# Fitting a minibinder to shikimate kinase

A leucine on a loop of shikimate kinase from Planctomycetota is ringed by hydrophobic side chains of the starting design, a 73-residue helical minibinder. Nearby lie a target phenylalanine and several charged residues. All structures and binding effects described here come from computation, and none has been measured.

Target sequence: MNIVLIGFRGTGKSTVGKLLSKRLERDFIDSDQYIESITGKTIKSIFEDDGEEGFRKIEADTIAELSKVDNKVISAGGGVVLKEENVRNLKEKGFLVLLEATPEIIYKRISQDEKTTQQRPSLTDKTPLDEIRHLIAIREHAYSNAADYTINTSYVSCEDIVNEIITVENKQSN

Starting binder: SKEKEYKFKKAFDVYKEVRDYYIENGFGYVPDSIKKKLKEVFKEYMDGDEELLNEFVKLLNLYEYYLYKLESN

Mutations always refer to the binder, and each candidate is built on, and compared with, the best design so far.

## The leucine loop and the binder's tail

The first candidate, L59F, replaces a third-helix leucine that rests on target L123. Predicted binding is improved. The phenylalanine keeps that contact and reaches target P121, probably covering more of the loop's nonpolar surface. L59F is carried forward.

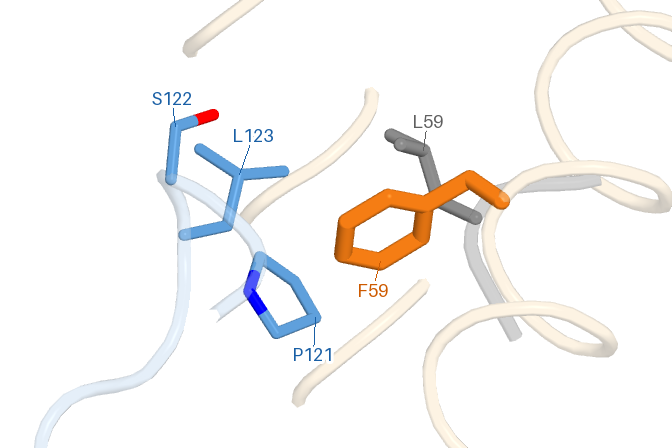
L59F beside target P121 and L123, with the old side chain gray, the new one orange and target residues blue. The close-ups each come from a single predicted structure, whose polar contacts are dashed; the text goes by what most predictions agree on, which may be fewer bonds.

L67R and N73R alter a leucine lying against target L135 and the terminal asparagine, which hydrogen-bonds to target D30. Together they greatly reduce predicted binding. Binder R67 still meets target L135, but R73 gives up the hydrogen bond and sits by target R9, where like charges may repel.

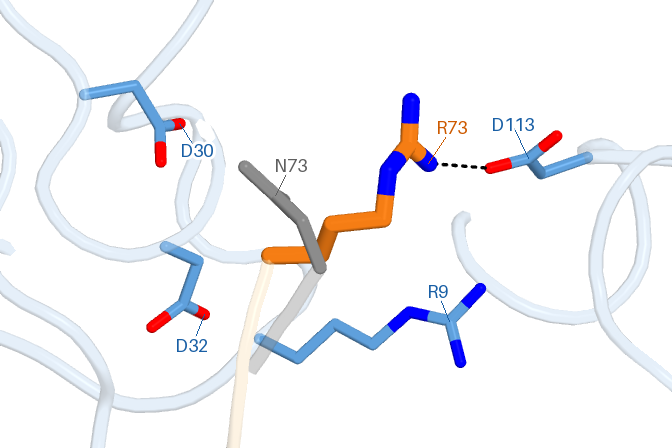
N73R with target R9, D30 and D32.

In the first helix, E5Y and F12Q replace residues touching target L123, with F12 also covering target T124. Predicted binding is sharply reduced. Neither new side chain holds a steady contact, suggesting that the loop has lost useful cover.

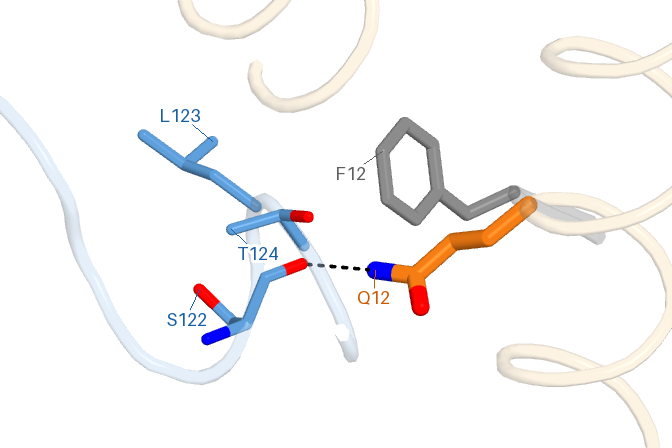
F12Q with target L123 and T124.

## Around the target's F47 and R9

E64S shortens a glutamate that lies against target F47 and E52, hydrogen-bonding to the latter's backbone despite their shared charge. This reduces predicted binding. Serine touches both residues but lacks the hydrogen bond, which apparently outweighs the repulsion.

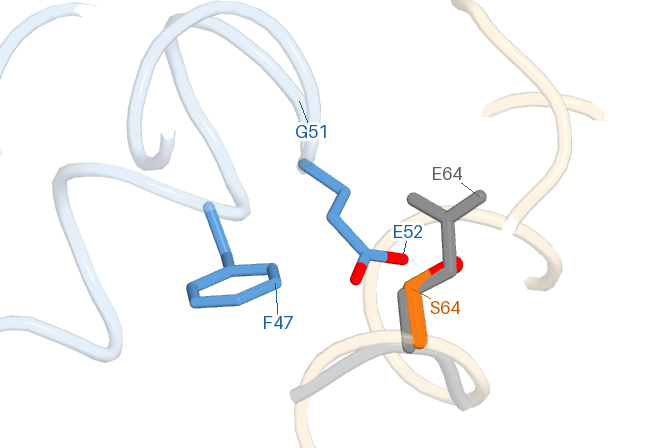
E64S with target F47 and E52.

Next come P31L, at a loop proline grazing target E53, and Y65M, at a tyrosine spanning target I43, K44 and F47. Predicted binding is much reduced. Binder L31 finds no steady partner, M65 misses target I43, and binder Y29 loses target E52, E53 and R56. A reshaped binder loop or the missing ring could be responsible.

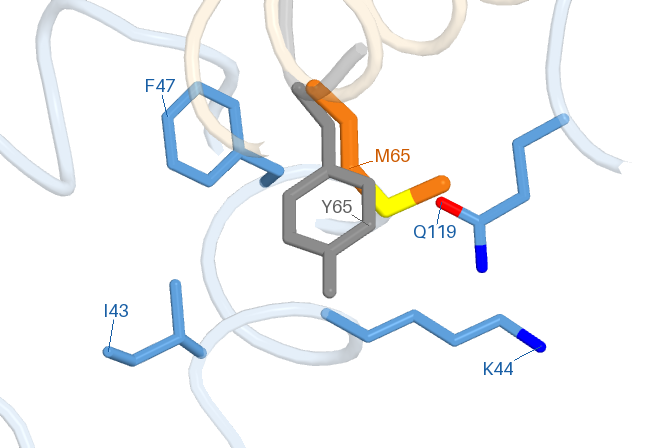
Y65M with target I43, K44 and F47.

E64A removes the glutamate's hydrogen bond donor-acceptor pairing with target E52, while K69R replaces a lysine whose backbone bonds to target R9. The pair shows reduced predicted binding. Binder R69 keeps both that bond and the unfavorable charge pairing. Binder A64 touches only target F47, consistent with the E52 bond being useful.

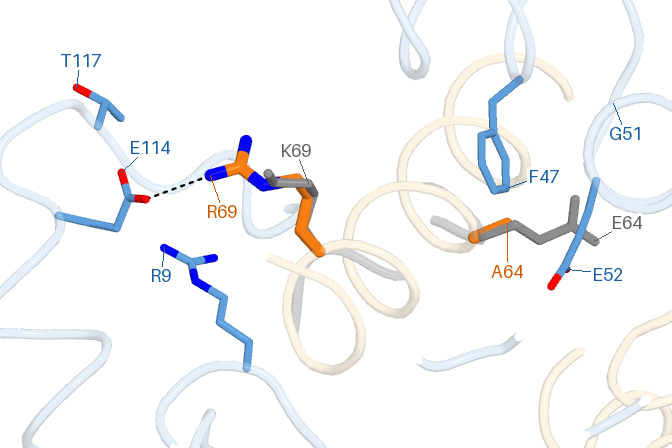
K69R and E64A with target R9, F47 and E52.

E64A, at the same F47 and E52 contact, now accompanies F12D, at the ring covering target L123 and T124. Predicted binding is heavily reduced, and the binder cannot be placed reliably. There are no contacts to interpret, though a carboxylate would plausibly suit a leucine surface poorly.

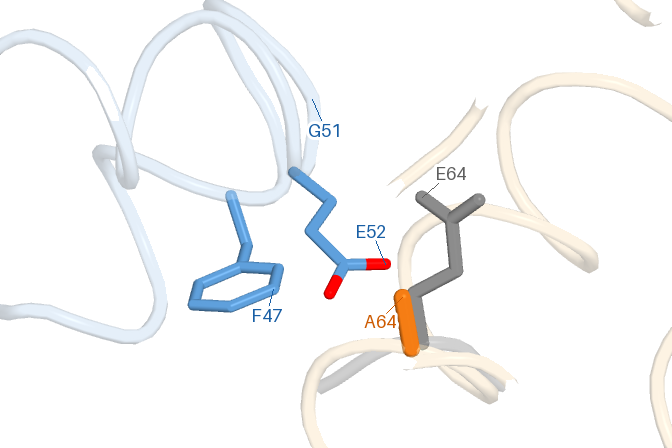
E64A with target F47, G51 and E52.

Y66E changes a tyrosine lying along target R120 and P121, and K69Y changes the lysine beside target R9. A large reduction in predicted binding follows. Binder Y69 meets target R9 and T116, but E66 only brushes the loop, and binder K9 and K16 lose their salt bridges to target D125. A loosened hold on that loop may explain the result.

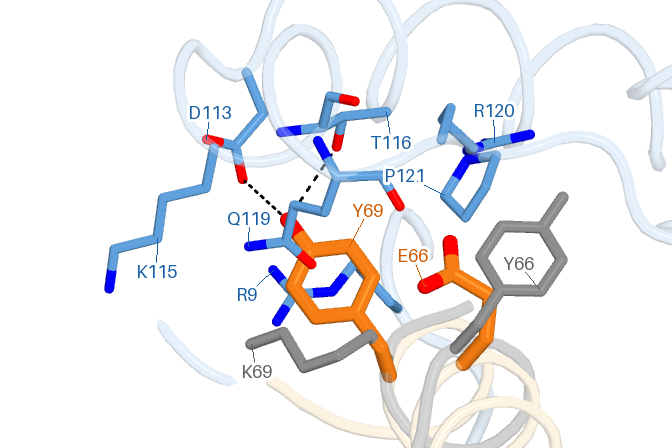
K69Y and Y66E with target R9, T116, R120 and P121.

## The acidic patch and the loop's edge

F8L trims a ring touching target L123, and D32N neutralizes an aspartate that sits against target E53 and bonds to it through the backbone. This candidate improves predicted binding. Binder L8 retains its contact, while N32 keeps the backbone bond and adds a hydrogen bond to the backbone of target D50. Relief of charge repulsion is a likely contributor, though neither mutation is tested alone. Both are kept.

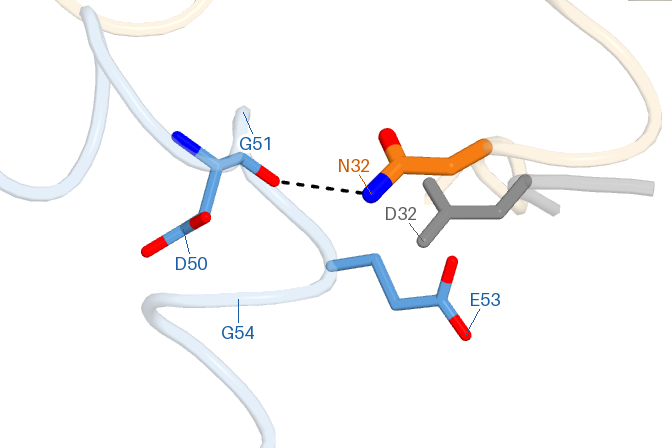
D32N with target D50 and E53.

D20E lengthens an aspartate hydrogen-bonded to target H134, and F59A removes the ring resting on target L123. Predicted binding is improved again. Binder E20 keeps the bond and A59 scarcely reaches the leucine, while binder Y63 and Y68 regain contact with target P121 and R56, respectively. The neighbors may settle better, but the contacts offer no clear explanation. Both mutations enter the best design so far.

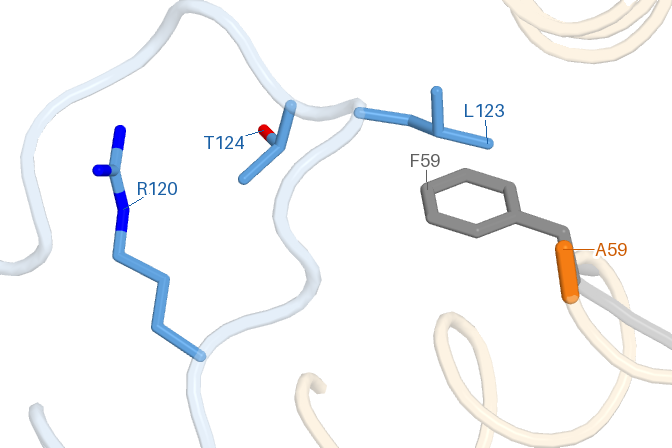
F59A with target R120, L123 and T124.

## The pocket at R139 and its flanks

Binder E71 touches target F8, forms a salt bridge with target R139, and hydrogen-bonds to target Y143 and the backbones of R9 and G79. E71D shortens it, alongside L67F at a leucine touching target E131. Predicted binding is reduced. Binder F67 reaches target L123 and L135, and D71 keeps the salt bridge but loses those hydrogen bonds, perhaps for lack of reach.

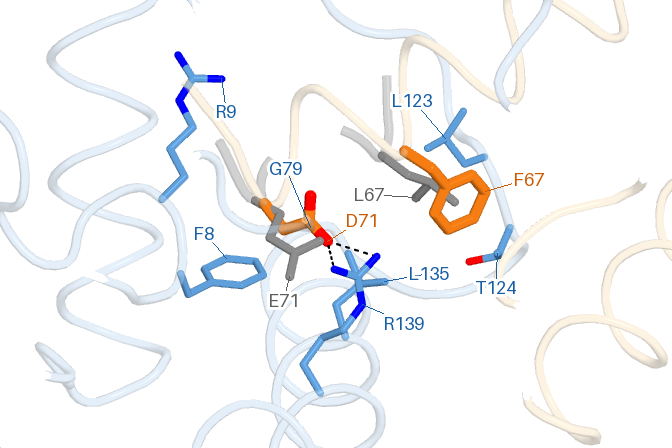
E71D and L67F with target F8, R9, L123, L135 and R139.

K35R changes a lysine skimming target G51 and E52, and E71L replaces the glutamate paired with target R139. Here predicted binding is greatly reduced. Binder R35 remains marginal, while L71 lies against target I132 and L135. Leaving R139 without this polar partner is a plausible cost.

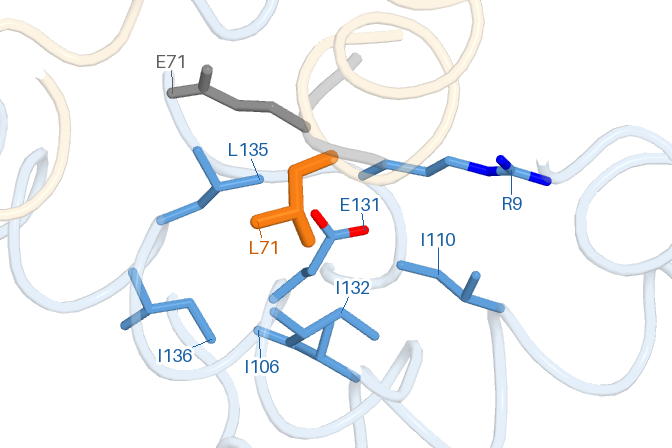
E71L with target R9, I132 and L135.

K9Y replaces the lysine bridging to target D125, and N32H the asparagine bonded to target D50 and E53. The result is much reduced predicted binding. Binder Y9 touches target L123 and H32 bonds to target E53, which apparently cannot make up for the lost salt bridge and D50 bond.

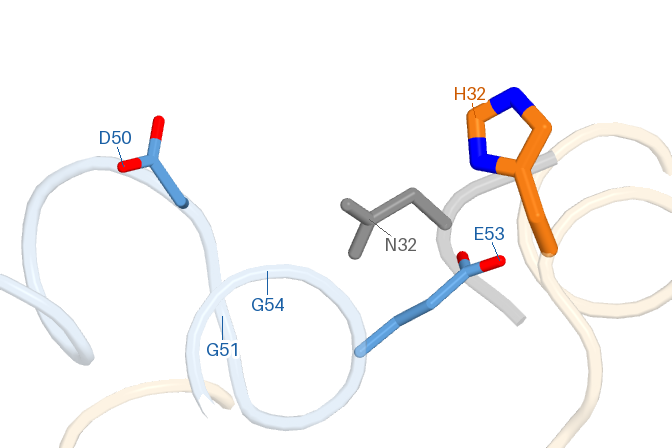
N32H with target D50 and E53.

L67H and E71S revisit the binder's contacts with target E131 and R139. Predicted binding is essentially unchanged, and the best design so far stands. Binder H67 hardly reaches E131, but S71 hydrogen-bonds to R139 and keeps the backbone bond to target R9. A small polar group may therefore substitute for the salt bridge.

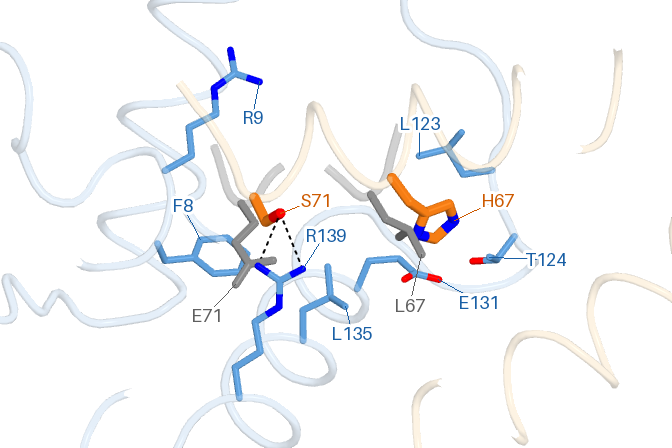
E71S and L67H with target F8, R9, E131 and R139.

## Along the third helix

K35R, at the lysine skimming target G51 and E52, is paired with A59M, at the alanine just reaching target L123. Predicted binding is strongly reduced. Binder M59 rests on the leucine and R35 stays peripheral, while binder N61, L62 and Y68 lose contacts. Bulk alone is a poor explanation, since phenylalanine helped at 59 earlier. K35R appears in both this and an earlier large reduction, but is never isolated.

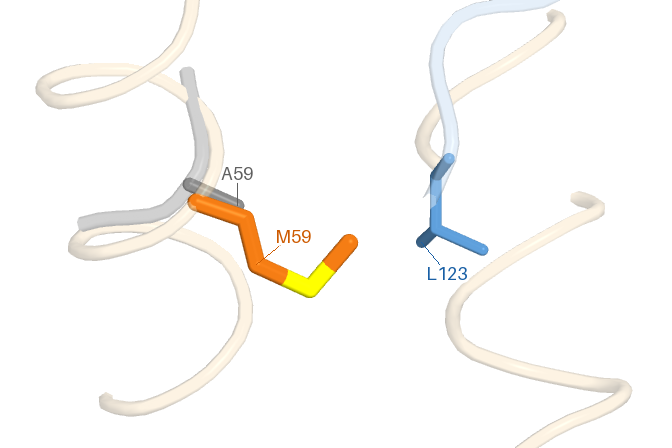
A59M with target L123.

L62E puts a charge in place of a leucine touching target E48. It leaves predicted binding about unchanged and is not adopted. The glutamate only grazes target P121, suggesting a tolerant edge position.

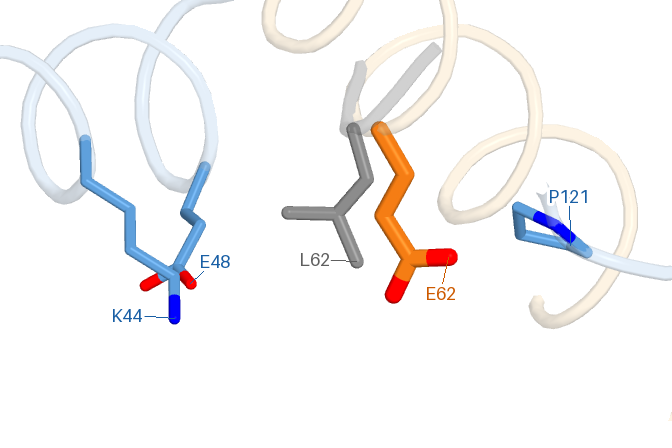
L62E with target K44, E48 and P121.

N32Q extends the asparagine bonded to target D50 and E53, while E71I replaces the partner of target R139. The combination reduces predicted binding. Binder Q32 touches D50 without bonding to it, and I71 contacts target F8, L135 and R139 with no salt bridge. Nonpolar contact seems to replace these polar links poorly.

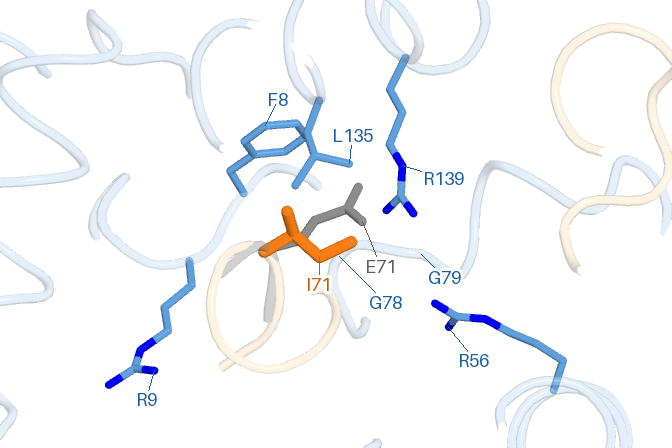
E71I with target F8, L135 and R139.

Y68F removes the hydroxyl from a tyrosine that hydrogen-bonds to target D32 and nestles among target I43, F47, F55 and R56. Predicted binding is reduced. The ring keeps most of its neighbors, but the D32 bond disappears, as does one from binder S72 to the same aspartate. The hydroxyl probably helps secure this polar network.

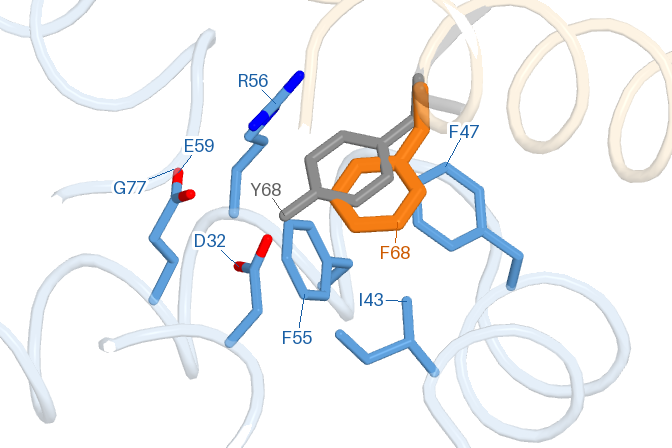
Y68F with target D32, I43, F47 and F55.

## What this target wants

The best design overall carries F8L, D20E, D32N and L59A, the last reached through phenylalanine. Its predicted binding is greatly improved over the start, and its interface is modelled with confidence.

Final binder: SKEKEYKLKKAFDVYKEVREYYIENGFGYVPNSIKKKLKEVFKEYMDGDEELLNEFVKALNLYEYYLYKLESN

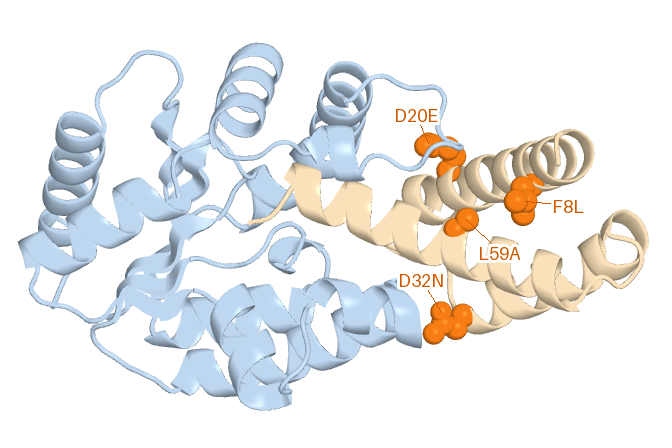
The final complex, with the target pale blue, the binder pale orange and side chains that differ from the start as orange spheres.

The predictions favor a third helix that combines ring contacts with well-placed hydrogen bonds. Single mutations give the clearest evidence, supporting binder Y68 against target D32 and binder E64 against the backbone of target E52.

Paired mutations suggest keeping binder Y65 on target I43 and F47, F12 and Y66 on the target's R120 to T124 loop, and K9 opposite target D125. Binder position 32 appears to suit neutral asparagine, and position 71 a polar partner for target R139, with glutamate retained and serine tolerated. Position 62 accepts leucine or glutamate, while 59 follows no simple size rule.

The predictions argue against polar replacements for binder F12, hydrophobic residues at 71 and an arginine at 73 beside target R9, and they leave K35R suspect. Relieving charge repulsion looks worthwhile where the existing hydrogen bonds survive.